# Fitting a helical minibinder to a DUF4160 protein

Let's begin with the surface the binder covered. The target was a DUF4160 domain-containing protein, and the patch in question was made of strands and loops, with histidines and tyrosines scattered among acidic and basic side chains.

Here is the target sequence, which may be one domain of the protein: MPPVAREGVFEFRVYAHEAAYEPPHVHVVFGGEQVRINLNSGEFMEKPPPGKEGAIREAFARHAAEIRRKWDEIHGARRRREGS

And here is the starting minibinder, 87 residues long: MSKIELFKRVLKSKKFRKFYKKYSKFIEKNLRKYNSDESFKELARQIRRFLARNSDEDGMEIFERLRADFQKEWPEIERRRRRAASQ

Structure prediction before any mutation:
Amino acid sequence: MPPVAREGVFEFRVYAHEAAYEPPHVHVVFGGEQVRINLNSGEFMEKPPPGKEGAIREAFARHAAEIRRKWDEIHGARRRREGS
Amino acid sequence: MSKIELFKRVLKSKKFRKFYKKYSKFIEKNLRKYNSDESFKELARQIRRFLARNSDEDGMEIFERLRADFQKEWPEIERRRRRAASQ
């Protein structure tokens, strides 16, 4: 799937298949690295490389609404209970 | 069955066979290195980093599906273990 947003070296990606018990999140892909951000809390789910945290936070902040809309679009069935 | 053992079974299953064959050397190395339930999160991180370094977005999509399938199965396995231990 194409990235939801790009800014400089950062690509923000949302995948169609996600673990049911994980919070909504986005993958930040850059320079052979990947970390995830929790969309509810805004916090990193993995520690970013040294020196990259601030830049990622700024880029995420600029695109956060767009990323959340794409998450909701892809995972729109979240309202209905699954399993049992 | 431990969490890492279930993950290995899911990873080697028919559903994910192409993914496993493509990266079997890397996967087996990391399964030996990260071989406990406490290390499972780090194993998943290393696989995601590896896929990012190889620019393998199709592989990343497959891996996220594998994690979703694994997470769906693990709570049921844990319940069975607890029932067996108490009964």

The target's strands supplied R13, H27, V29, E33, Q34, V35 and R36 to the patch, and its loops supplied M1, Y15, H17, E18, A19, Y21, E22, G32, E46 and K47. Keep in mind that every structure and outcome here was computed, and none was measured.

A script chose the substitutions and applied them to the running best. At the outset that was the starting binder, which could not be placed on the target with any certainty.

## Design 1: R45P and E57K

R45P with E57K likely made a looser binder than the running best. Neither version had a reliable position on the target, so contacts could not tell us why. Proline may have disturbed the binder's third helix, but the charge reversal in its fourth helix could also have been responsible.

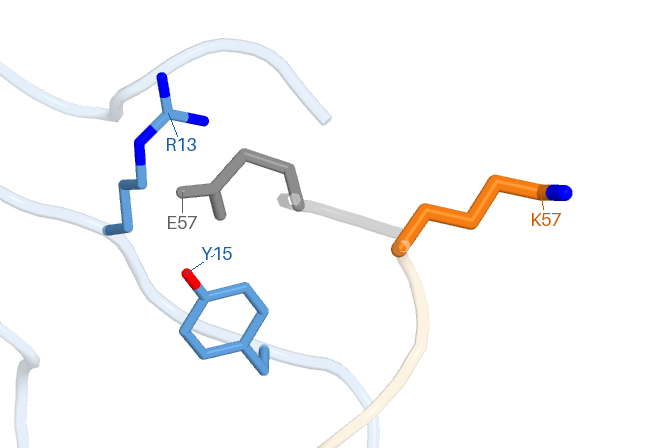
E57K is shown with target R13 and Y15, the old side chain in gray, the new one in orange and the target's residues in blue. In every panel, a dashed line is a polar contact in that particular model; some don't hold up in repeat predictions, and the text doesn't count them.

## Design 2: R45E, E61G and A68L

When R45E, E61G and A68L were introduced into the running best, predicted binding declined. The placement remained uncertain. Glycine tends to loosen a helix, which was one possible cost, but the three substitutions could not be judged separately.

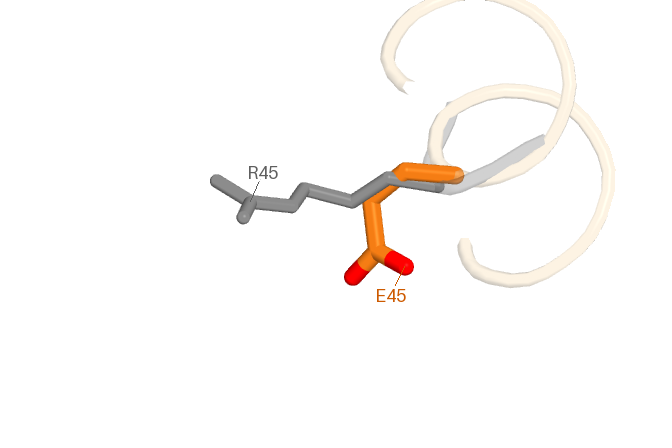
R45E is shown with the old binder laid onto the new pose and no target residue near enough to draw.

## Design 3: R49L

For the R49L variant, predicted affinity fell relative to the running best. The third helix traded a positive charge for a hydrophobic side chain. Leucine generally sits well in helices, and I had no dependable contacts with which to explain the loss.

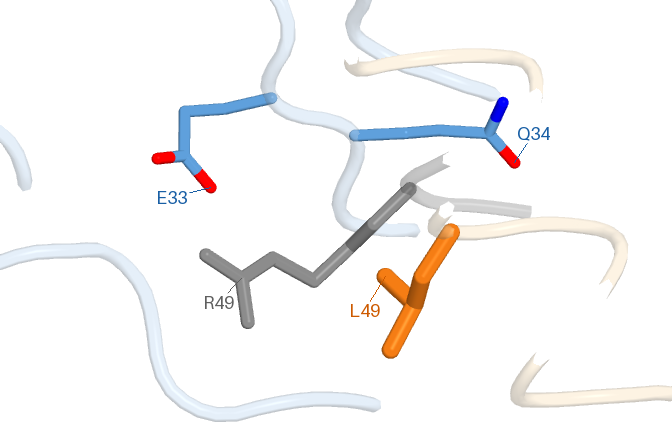
R49L is shown with target E33 and Q34.

## Design 4: K41R, R48K and R49M

K41R, R48K and R49M together were expected to weaken the complex. All three lay in the third helix, and only R49M changed the charge. That echoed the previous design, though with the binding geometry unresolved and two other substitutions present, it was only a hint.

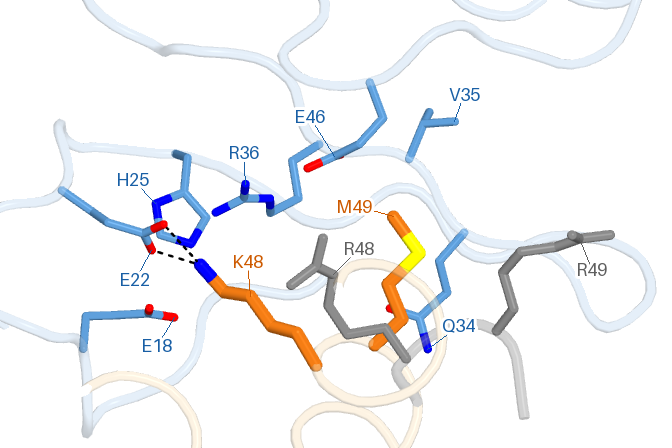
R48K and R49M are shown with target E18, E22, H25, Q34, V35, R36 and E46.

## Design 5: K41Y and R49Y

Against the running best, K41Y with R49Y likely lost on binding. Tyrosines offer broad surfaces for packing, yet this pair produced no clear docking arrangement. Every design that replaced the binder's R49 had now fared worse, suggesting that this arginine was useful.

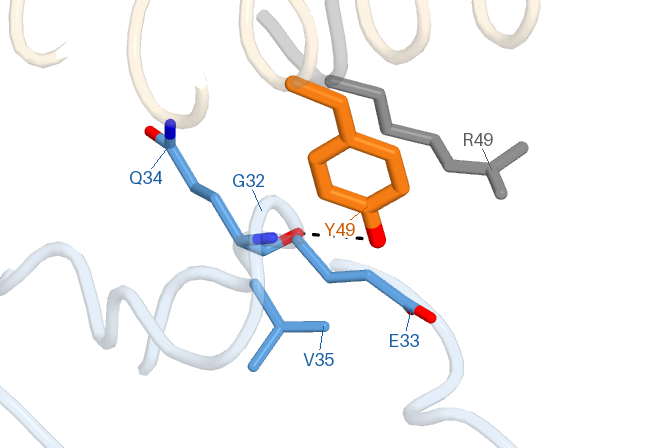
R49Y is shown with target G32, E33, Q34 and V35.

## Design 6: R48F and E64R

R48F with E64R appeared to impair binding in the prediction. The third helix gained an aromatic ring, and an acid in the fourth became a base. Without a trustworthy interface before or after, the cause stayed open.

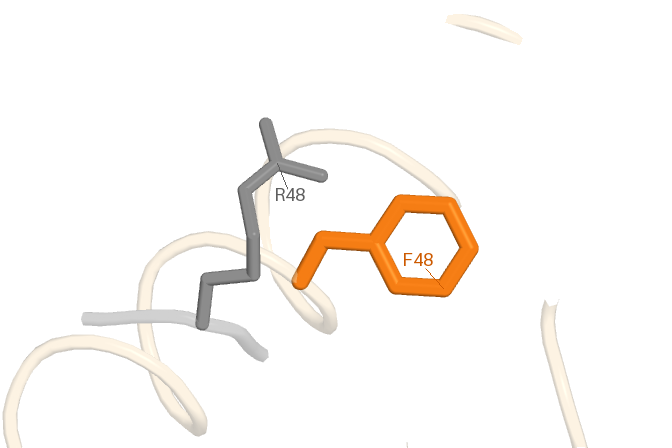
R48F is shown with the old binder overlaid on the new pose, where no target residue was close enough to include.

## Design 7: K41R, E57D and E61M

K41R, E57D and E61M likely made the binder looser than the running best. Two substitutions preserved charge, while E61M removed an acid. Even glutamate to aspartate shortens a side chain's reach, but the modelled complex was too uncertain to show whether that mattered.

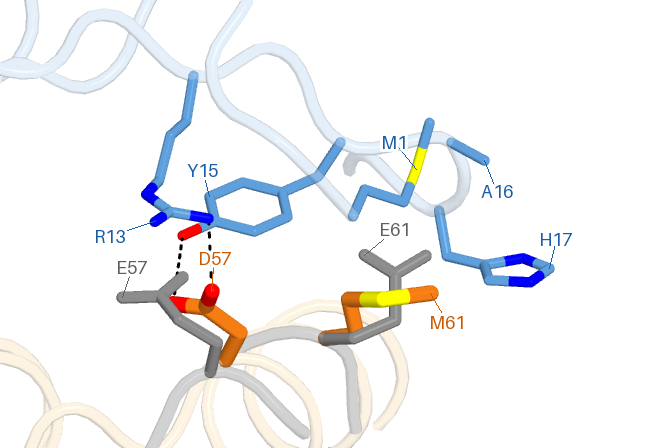
E57D and E61M are shown with target M1, R13, Y15, A16 and H17.

## Design 8: R53P

When R53P went into the running best, computed binding declined. Again there were no reliable contacts to compare. Proline cannot donate a backbone hydrogen bond, so it may have upset the third helix, although losing the arginine could itself have been the cost.

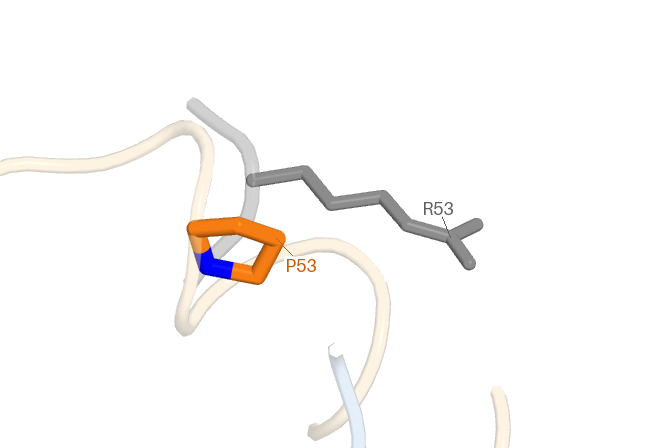
R53P is shown with the old binder superimposed on the new pose and no target residue within drawing range.

## Design 9: R53F

For the R53F variant, modelled affinity fell below that of the running best. This binder found no settled position either. Phenylalanine lacks proline's backbone problem, so removal of the binder's R53 became the simpler inference for both results.

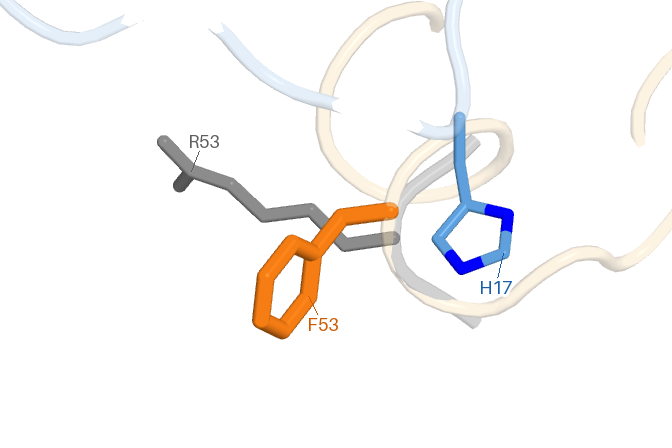
R53F is shown with target H17, the old binder laid onto the new pose.

## Design 10: R48Y and R53H

R48Y with R53H was expected to weaken the complex. Two arginines in the third helix became rings, and the docking stayed ambiguous. The result fitted a preference for arginine at binder position 53 without isolating it. None of the substitutions so far was kept.

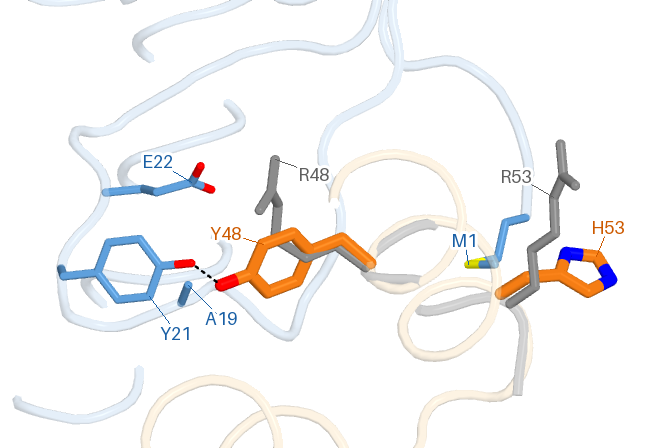
R48Y and R53H are shown with target M1, A19, Y21 and E22, the old binder overlaid on the new pose.

## Design 11: R45H, D58E and R65E

Against the running best, R45H, D58E and R65E likely won on binding, and by a wide margin. For the first time, the binder had a well-defined place on the target. Its H45, in the third helix, rested against target E46. In the fourth helix, E65 lay against target H17, while E58 made no lasting contact.

Why might that have helped? Removing two arginines and adding an acid made a very basic binder less positive, and glutamate can be a good neighbor for histidine. Those were inferences, and no single substitution could take the credit. All three were carried forward in the new running best.

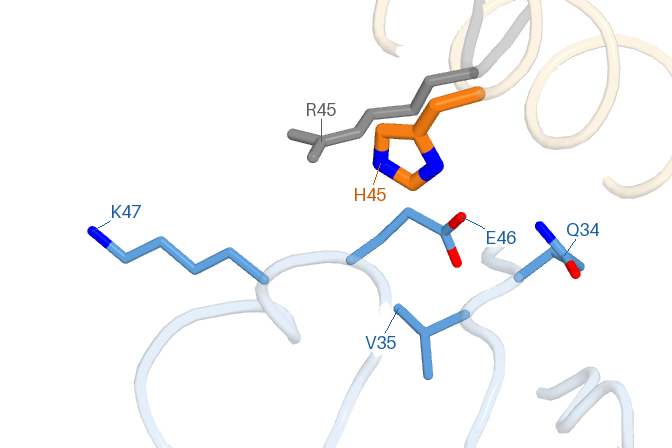
R45H is shown with target Q34, V35, E46 and K47.

## Design 12: E61S, E64W and A68F

E61S, E64W and A68F appeared to impair predicted binding severely. Beforehand, binder E61 had hydrogen-bonded to the backbone of target M1 and leaned on target Y15. Binder E64 had sat against target Y15 and H27, and binder A68 had just grazed target H17, E18 and A19.

Afterward, the binder no longer docked convincingly. Two large rings may have crowded a closely fitted face, or serine may have been too short to reach target Y15. The whole set was dropped.

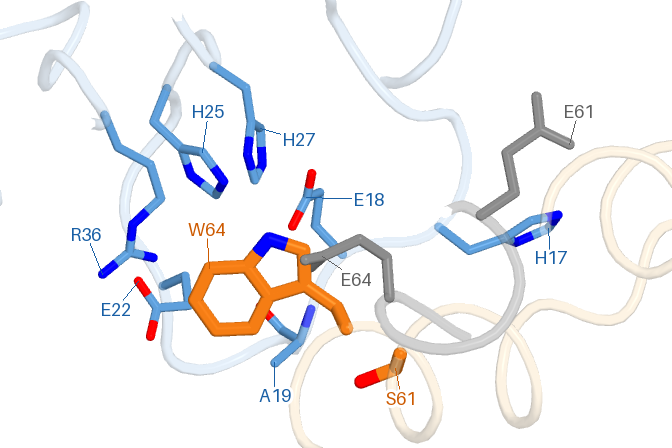
E64W and E61S are shown with target H17, E18, A19, E22, H25, H27 and R36.

## Design 13: E61L

E61L likely left the binder neither tighter nor looser than the running best. Leucine gave up the hydrogen bond to target M1 but stayed against target Y15. Elsewhere, binder R48 gained a backbone hydrogen bond with target Q34, and binder A52 met target E33. Meanwhile, binder M60 and Q71 lost their packing against target Y15 and A19, respectively.

So the hydrogen bond to M1 seemed dispensable, perhaps because packing mattered more at this position or because the other shifts compensated. The running best kept E61.

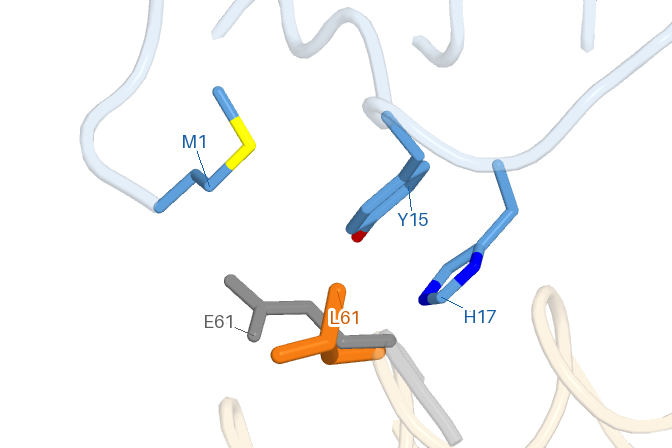
E61L is shown with target M1, Y15 and H17.

## Design 14: M60T and E64Q

When M60T and E64Q were introduced, predicted binding declined sharply. Both binder positions still touched target Y15. Q64 lost the glutamate's packing against target H27 and formed a hydrogen bond to target E18, while binder R48 gained a backbone hydrogen bond with target Q34.

Those modest changes did not explain so large a drop. Threonine is shorter than methionine and less comfortable in a helix, and the charge on binder E64 may have suited the target's histidine. Neither idea was tested alone, and neither substitution was retained.

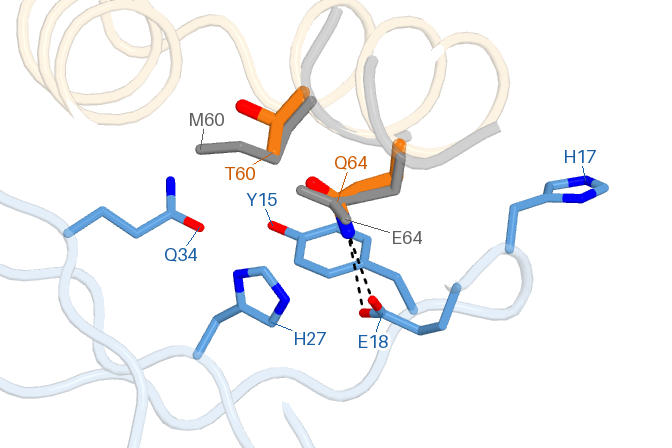
E64Q and M60T are shown with target Y15, H17, E18, H27 and Q34.

## Design 15: K25R and Q71Y

For the variant with K25R and Q71Y, predicted affinity rose relative to the running best. Binder position 25, in the second helix, had no persistent contact with the target either way. Binder Y71 packed against target A19 and Y21, as the glutamine had. An aromatic ring plausibly made a better partner for that loop tyrosine, although K25R could not be ruled out.

Elsewhere, binder K41 lost a hydrogen bond to the backbone of target M45, and binder R67 came close to target R36, another positive charge. Both substitutions joined the running best.

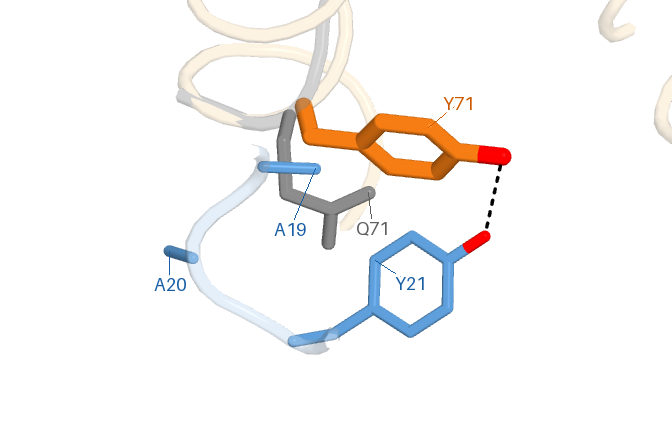
Q71Y is shown with target A19, A20 and Y21.

## Design 16: R67M

R67M was expected to strengthen the complex. The binder's arginine had formed a salt bridge with target E22, but it had also sat beside target R36. Methionine kept no regular contact with the target at all.

Around it, binder A68 gained packing against target H17, binder Y71 against target E22, and binder W74 against target Y21, while binder R48 lost a salt bridge with target E46. My reading was that relieving the repulsion let the fourth helix settle against the loops, outweighing the lost salt bridges. R67M was kept.

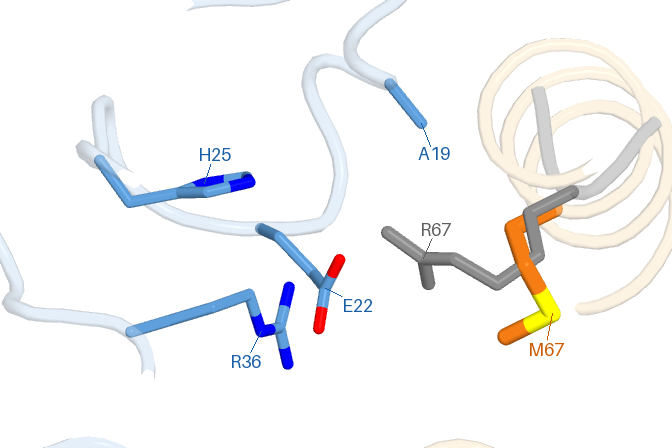
R67M is shown with target A19, E22, H25 and R36.

## The substitutions carried forward

Design 16 was the best overall, with predicted binding far better than the start. It carried K25R, R45H, D58E, R65E, R67M and Q71Y.

Here is its sequence: MSKIELFKRVLKSKKFRKFYKKYSRFIEKNLRKYNSDESFKELAHQIRRFLARNSDEEGMEIFEELMADFYKEWPEIERRRRRAASQ

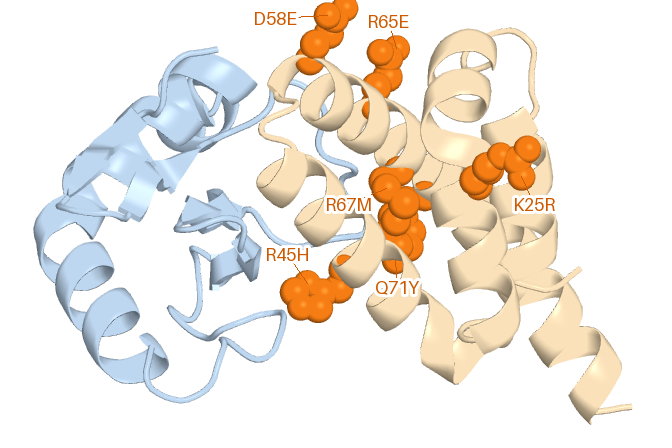
The whole final complex is shown with the target in pale blue, the binder in pale orange and the side chains that differ from the start as orange spheres.

## What this target wanted from a binder

The predictions favored an interface carried mainly by the binder's fourth helix. Its E57, M60, E61 and E64 gathered around target Y15, with E57 also forming a salt bridge to target R13. Binder E64 and E65 set acids against target H27 and H17, and position 61 accepted glutamate or leucine. Farther along, the binder's small A68 fitted against target H17 and E18, while its aromatic Y71 and W74, with P75 and E78, surrounded target Y21. On the third helix, binder H45 met target E46, binder R48 lay against target Q34 and R36 despite the like charge, and binder R49 paired with target E33.

The predictions went against prolines in the third helix, replacing binder R49 or R53, and the combinations that disturbed M60 and E64 or put large rings at 64 and 68. Most of those substitutions came in groups, so individual blame remained uncertain. The clearest preference was at binder position 67, where the predictions favored a neutral side chain over a positive one beside target R36, even at the price of a salt bridge.